Adenylyl-sulfate kinase is the enzyme that phosphorylates adenosine 5′-phosphosulfate in the sulfate activation pathway. The site considered here combines two helical stretches with a segment rich in proline and glycine near the C terminus, and the binder is a nanobody of 118 residues.

Target sequence: MPERRGRGWAIWITGLPASGKSTIARGLARELTRMGIKVQVLESDELRRILTPNPTYTEEERDWFYHVMAWIGWLLVKNGVNVIFDATANRRAYRERARRLVGPDRFMEIYARCPLEVCMGRDRKGIYRLALEGKAKTVPGLQAPYEEPLEPDVVVDTSEMGPGECVKVVLKALLDRFYGGHPPGPLEGLKGP

Starting nanobody: QLQLVESGGGLVQAGGSLRLSCTASGSASEMGWFRQGPGKEREFVASIYELLGLTYYADSVKGRFTISRDNAKNTLYLQMNSLKSEDTAVYYCAAVTLGPSEELEPHWGKGTRVTVSS

Predicted structure:
């Protein structure tokens, strides 16, 4: 019982590469911090630099990688730290593993929906360019499948809404789900000068 | 540093109404009101989150006080209705901003006095 008190929550922001996932994750984390809600973003690109510095992107490697990522997220949640997973995680099974570990009552799936052609136009990291040049062979949505969420808790159409609007939509849903619409306010906790 | 300037305090009879204003020199993610009555510690009254307009009230003022904000004017309001003698206090505007190292930084106004007479 004591070890279950103060459990965090987790959300997974999924979508095609260059769909705006990281921009939403960063904006959301900033707004949560302003509300006094501590959160850790787990971004797959950053984790890969440590865990798979020479990535192969085989299905076996991805399964292993997302299992580790889900496990890290679960350890954080178990210890009262809220988590934002920022990763395509192209198979539904990868995201569902995190839901099972964290618990469905403490987990939300967010779909940053963006048509492939729009994502390709946003290609800041050059991932789609490398695929077109034949230098990347497992890009989700091109050479590898991307399995859309079947029942996402939130969908934001990033081709039609700006980053700020997307963050507001996700934030409202998150607060309603985990805080009854009434987040803990940093002002309420102040002692005064 | 964020500057907060309160106005609208004064003397009012019990059962009356008063509206406090607080003008901020810039944006804050959360703004609110505290009060300190004679011989008492400063206590939370109400707050509002700018982004979603979510409001919080202390139990002692719920249903009588309404907090609101005009984002275009960076102005926070507190409408106080059905005032009681126990509402007599110095009312302080407060705000929270995010500092350079992402720490929450509180800011306080100088206060405005409200006196509720019988």
């Amino acid at each position: 019982m004591p070890e279950r008190r103060g459990r965090g929550w987790a959300i997974w922001i999924t979508g095609l590469p260059a769909s705006g996932k990281s921009t939403i994750a960063r904006g959301l984390a900033r707004e949560l911090t302003r509300m006094g809600i501590k959160v850790q973003v787990l971004e797959s690109d950053e984790l890969r630099r440590i865990l798979t510095p020479n990535p192969t992107y085989t299905e076996e490697e991805r399964d292993w990688f997302y299992h580790v990522m889900a496990w890290i997220g679960w350890l954080l949640v178990k210890n009262g730290v809220n988590v934002i997973f920022d990763a395509t995680a192209n198979r539904r099974a990868y995201r569902e593993r995190a839901r099972r570990l964290v618990g469905p009552d403490r987990f939300m799936e967010i779909y940053a929906r963006c048509p492939l052609e729009v994502c390709m136009g946003r290609d800041r990291k050059g991932i789609y360019r490398l695929a077109l040049e034949g230098k990347a062979k497992t890009v989700p949505g091109l050479q590898a499948p991307y399995e859309e969420p079947l029942e996402p808790d939130v969908v934001v159409d990033t081709s039609e809404m700006g980053p700020g609007e997307c963050v507001k939509v996700v934030l409202k849903a998150l607060l309603d789900r985990f805080y009854g619409g009434h987040p803990p306010g940093p002002l309420e906790g102040l002692k005064g000068p | 540093q964020l500057q907060l300037v309160e106005s609208g305090g004064g003397l009012v009879q019990a059962g009356g109404s008063l509206r406090l204003s607080c003008t901020a020199s810039g944006s804050a993610s959360e703004m609110g009101w505290f009060r300190q009555g004679p011989g008492k510690e400063r206590e939370f009254v109400a707050s509002i989150y700018e982004l979603l307009g979510l409001t919080y009230y202390a139990d002692s003022v719920k249903g009588r006080f309404t907090i609101s904000r005009d984002n275009a004017k960076n102005t926070l309001y507190l409408q106080m209705n059905s005032l009681k003698s126990e509402d007599t206090a110095v009312y302080y505007c407060a705000a929270v901003t995010l500092g350079p190292s992402e720490e929450l930084e509180p800011h306080w106004g100088k206060g405005t006095r409200v006196t509720v007479s019988s």

Residues are numbered sequentially along each chain, with no antibody numbering scheme. Each variant is built on and compared with the template, meaning the best design so far. All structures and outcomes are computed predictions rather than measurements, and real binding may differ.

If we introduce L52R/T55F/L104Q, we see far looser predicted binding. In the template, binder L52 rests against target L171 and K172, L104 against target R34 and P186, and T55 grazes target H182. The variant cannot be placed reliably, so the loss of two nonpolar contact residues is only a plausible cause.

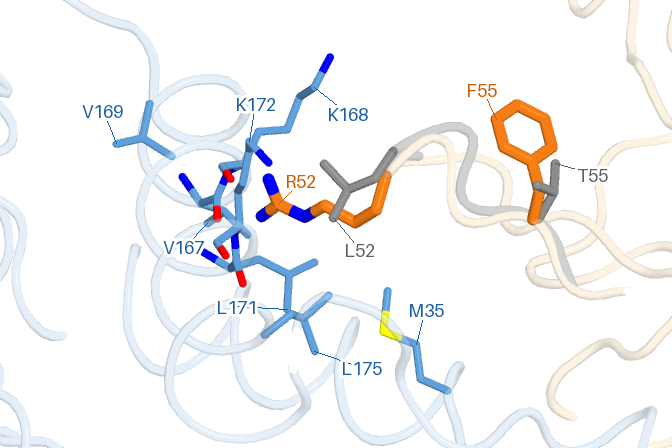
L52R/T55F laid onto the template's pose near target K168, L171 and K172, with old side chains in gray, new ones in orange and target residues in blue. Dashes in these pictures mark polar contacts in a single prediction; the discussion ignores those that don't recur across predictions.

Grafting L54A onto the template improves its modelled grip. The alanine lies against target H182 where the leucine met P183, and binder Y49, L52 and Y56 also gain contacts with that histidine. A smaller side chain may let its neighbors approach it more closely. This variant becomes the template.

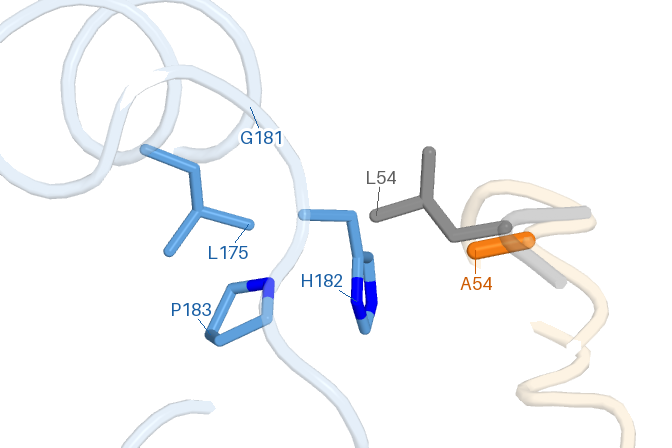
L54A beside target H182 and P183.

With Y49F/A54L/G99T, the predicted interaction is reinforced. Binder residue 49 gives up hydrogen bonding to target E31 and contact with H182, but keeps M35 and reaches G185 and P186. The restored L54 returns to target P183, T99 makes no lasting contact, and binder E50 gains a salt bridge to target R34. No single mutation can be credited, and all three are carried forward.

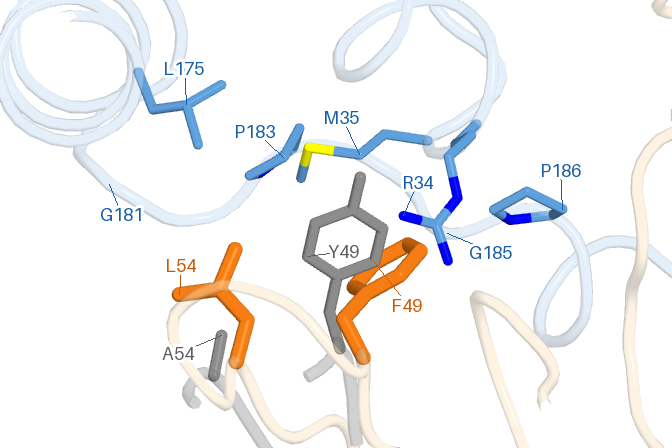
Y49F/A54L near target M35, P183, G185 and P186.

For binding to the target, S47V is predicted to be very harmful. Binder S47 sits against target L187, and with valine there is no dependable model of the complex. The space may be too tight for a branched side chain, even a nonpolar one.

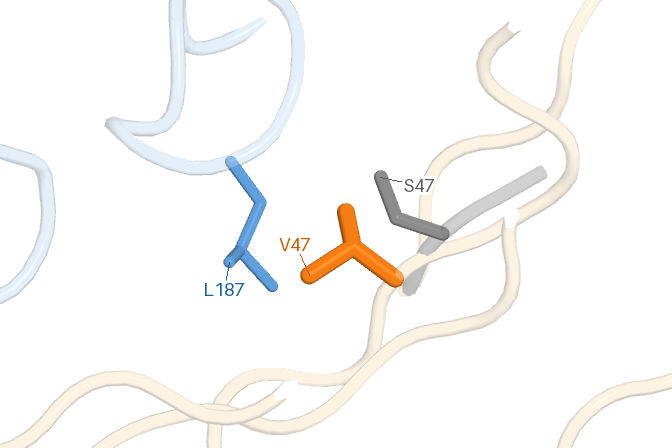
S47V next to target L187.

Introducing L51S gives looser computed binding. Binder L51 spans target E31, K168 and L171, whereas serine offers only a hydrogen bond to E31. That bond apparently cannot replace nonpolar packing across both helices.

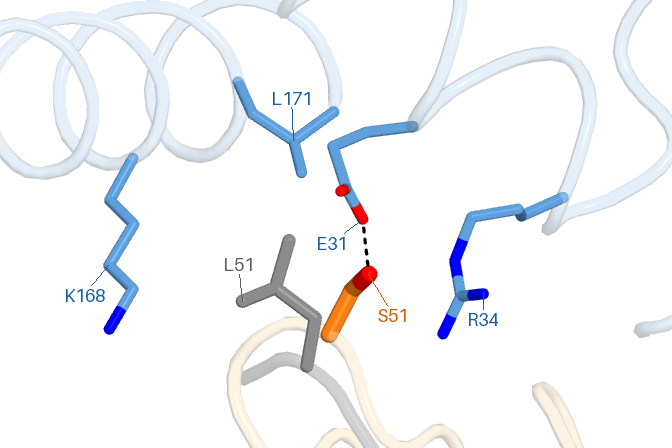
L51S among target E31, K168 and L171.

Placing L54Q on the template greatly loosens its predicted hold. The leucine's packing against target P183 gives way to glancing contacts with M35, L175 and G181, and binder L51 loses target L171. A polar amide seems poorly suited to this largely nonpolar patch.

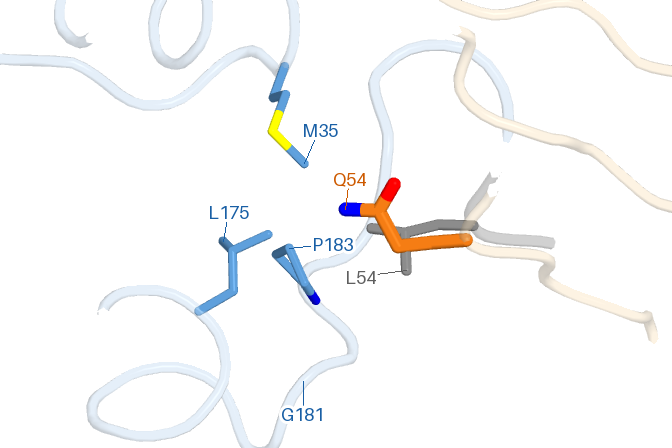
L54Q with target M35, L175, G181 and P183.

Under F49R/G53D/E102G, the modelled interaction is severely undermined. Binder F49 lies against target M35, G185 and P186, while G53 has no stable partner and E102 only brushes target T33. Replacing the ring with a charge is a likely problem, but the variant has no trustworthy pose and the mutations are not separated.

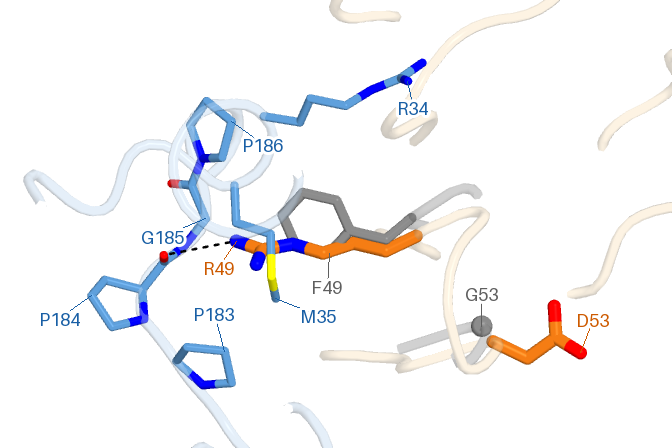
F49R/G53D near target M35, G185 and P186.

For target binding, E30M is expected to be harmful. Binder E30 hydrogen-bonds to the backbone of target L187. Methionine touches more of the target, at M35, P186 and L187, but loses this bond, and binder S29 lets go of target R34. The wider packing does not appear to repay these losses.

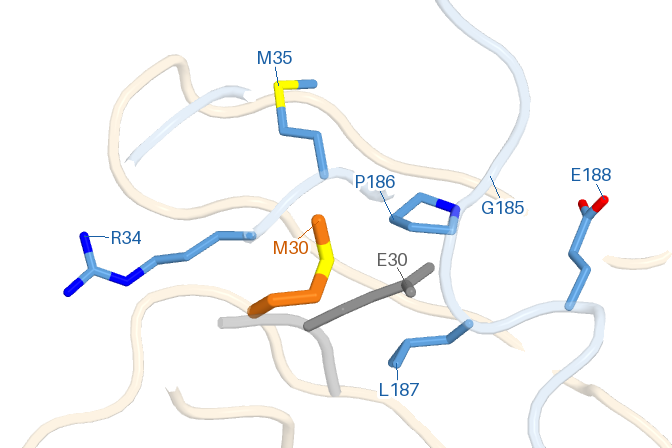
E30M beside target M35, P186 and L187.

If we instead introduce E30D, predicted binding is again looser. Aspartate keeps the charge and contacts target R34 and P186, but it loses the bond to L187 and sits near the like charge of target E31. Binder S29 again loses target R34. Together, the two substitutions suggest that glutamate supplies both a suitable acceptor and the reach to use it.

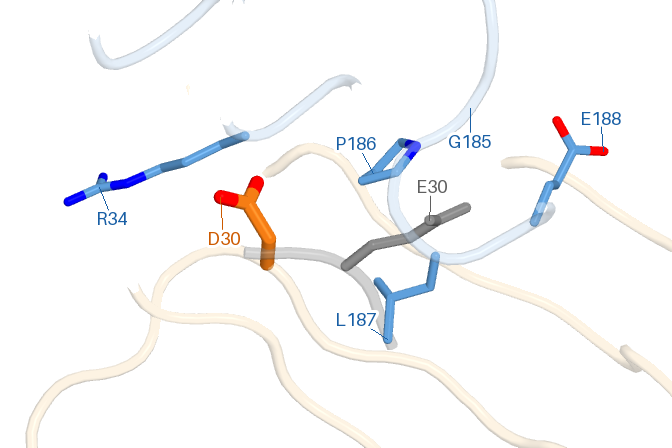
E30D beside target R34, P186 and L187.

Grafting A28T/F49Y/E50I/P106T onto the template strengthens its computed grip. Binder Y49 regains a hydrogen bond to target E31 and retains M35, while T106 takes over the proline's contact with target L190. Neither T28 nor I50 holds a steady contact, so target R34 loses both a light touch from A28 and the salt bridge from E50. The restored hydrogen bond may help, but the contacts do not fully explain the gain. All four mutations enter the template.

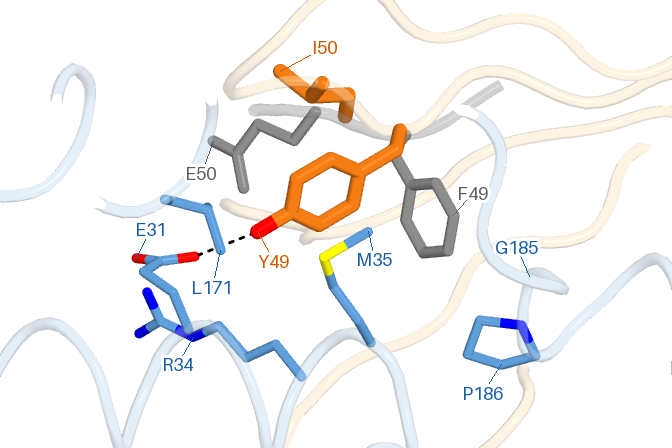
F49Y/E50I near target E31, R34 and M35.

With L51F/L54I/V96A/T106D, the predicted interaction is greatly weakened. Binder F51 adds target V167 and L171 to the leucine's contacts, residue 54 remains peripheral, and D106 still meets target L190. However, A96 scarcely reaches target L187, against which valine packs, and L187 also loses its hydrogen bond from binder E30 and its packing with F44 and A94. A looser enclosure of this leucine may outweigh the added contacts.

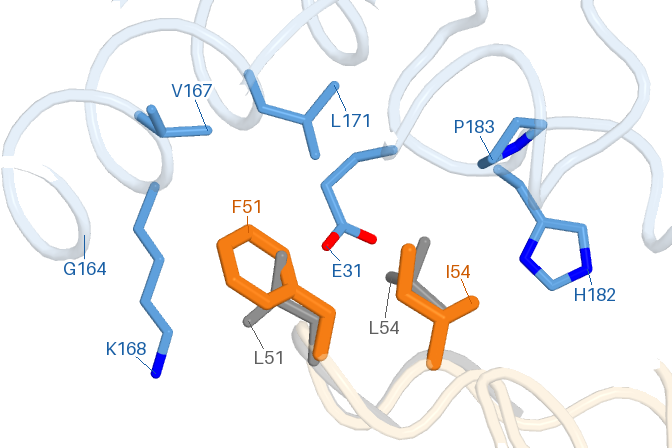
L51F/L54I with target E31, V167, K168, L171 and P183.

For modelled binding, L98N is detrimental. Binder L98 lies along target R30 and R34, whereas asparagine keeps only R34, to which it hydrogen-bonds. Arginine has a long hydrocarbon stem, and covering two arginines may be worth more than bonding to one.

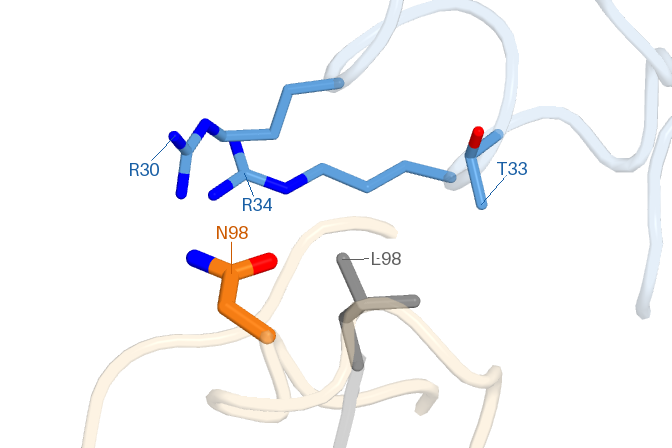
L98N beside target R30, T33 and R34.

When we introduce L104Y, expected binding is much looser. The leucine bridges target R34 and P186; the tyrosine keeps R34 and bonds to the backbone of R30, but leaves P186. Binder S29 and L98 both lose target R34, although E30 gains a salt bridge to it. The larger ring probably disturbs the packing around this arginine.

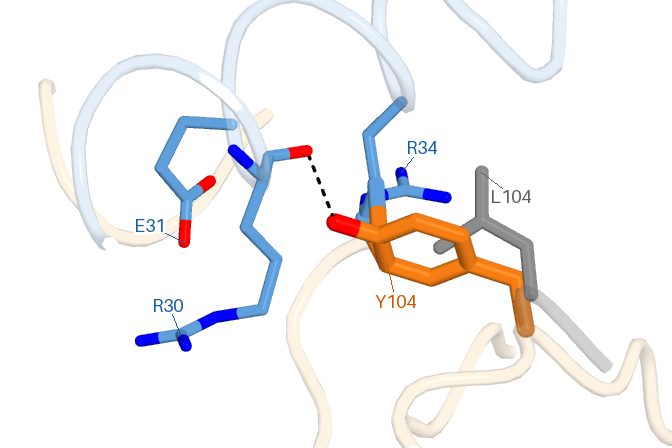
L104Y near target R30, E31 and R34, with the template laid onto the variant's pose.

Adding E30V/Y49D/L54Y/Y56T to the template sharply loosens its predicted grip. Binder Y54 packs more fully than leucine against target L175, G181 and P183, but V30, D49 and T56 lose the hydrogen bonds to target L187, E31 and P183, respectively. D49 also only skims target M35, and T56 retains just E188. These losses plausibly add up, though their shares are unknown.

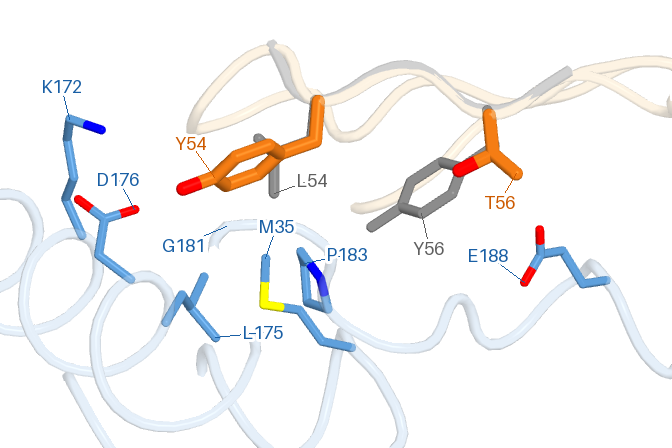
L54Y/Y56T near target L175, G181, P183 and E188.

Under G32F/Y49D/L54F, the computed interaction is strongly undermined, and no reliable pose emerges. In the template, binder G32 lies just within reach of target L187, Y49 engages target E31 and M35, and L54 makes only light contacts. A ring at position 32 could crowd L187 and an aspartate at 49 could repel E31, but neither effect is isolated.

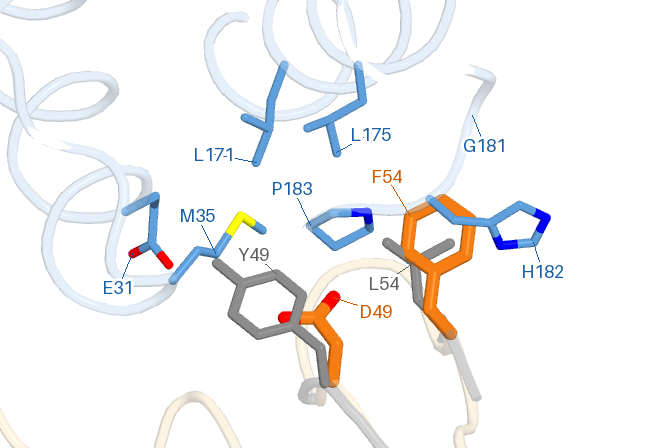
Y49D/L54F with target E31, M35, L175 and P183.

For predicted binding, L52F is essentially inconsequential. The binder's phenylalanine keeps the leucine's contact with target L171 and adds K172 and L175. The position seems to tolerate extra bulk without profiting from it, and the template is retained.

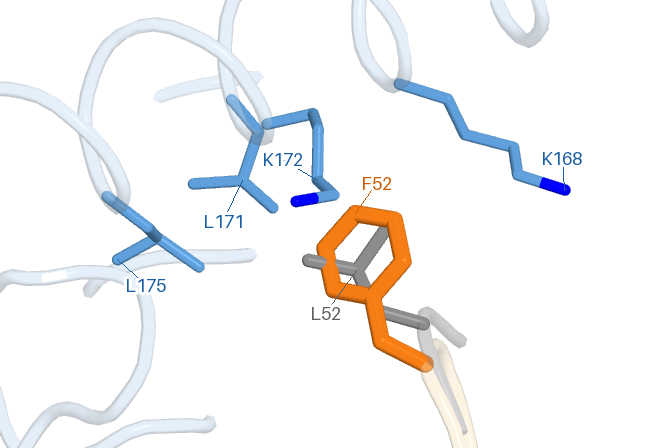
L52F against target L171, K172 and L175.

The best design overall is the one formed by A28T/F49Y/E50I/P106T. Because positions 49 and 54 have returned to their original residues, it differs from the start by A28T/E50I/G99T/P106T. It is predicted to bind far better than the start, with moderate confidence in the interface. Of the four changed residues only T106 contacts the target steadily, so direct contacts leave much of the improvement unexplained.

Final nanobody: QLQLVESGGGLVQAGGSLRLSCTASGSTSEMGWFRQGPGKEREFVASIYILLGLTYYADSVKGRFTISRDNAKNTLYLQMNSLKSEDTAVYYCAAVTLTPSEELETHWGKGTRVTVSS

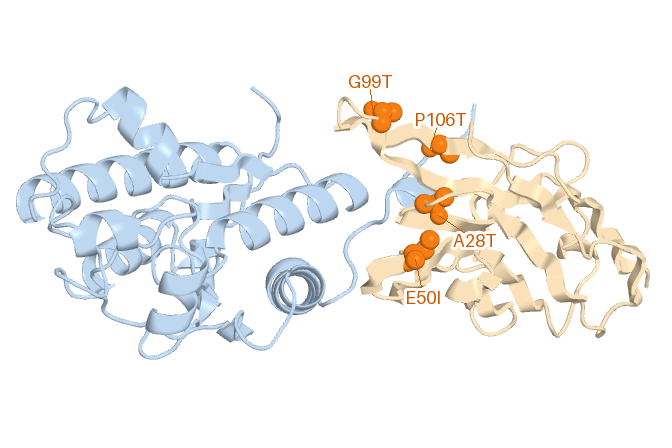
The final complex, with the target in pale blue, the binder in pale orange and side chains that differ from the start as orange spheres.

The predictions favor a binder that surrounds target L187, using F34, F44, A94, V96 and a small S47, with a glutamate at 30 to reach its backbone. They favor leucines at binder positions 51, 98 and 104 against the target's long charged side chains, and an aromatic ring at 49 against target M35. Binder position 52 accepts leucine or phenylalanine, position 54 accepts alanine or leucine, and Y56 supplies both packing and a backbone hydrogen bond at target P183. The changes to avoid are polar replacements for the leucines at 51, 54 and 98, added bulk at 47 or 104, a shorter or nonpolar residue at 30, and probably charge at 49. On this modelled surface, a new hydrogen bond seldom compensates for the packing it displaces.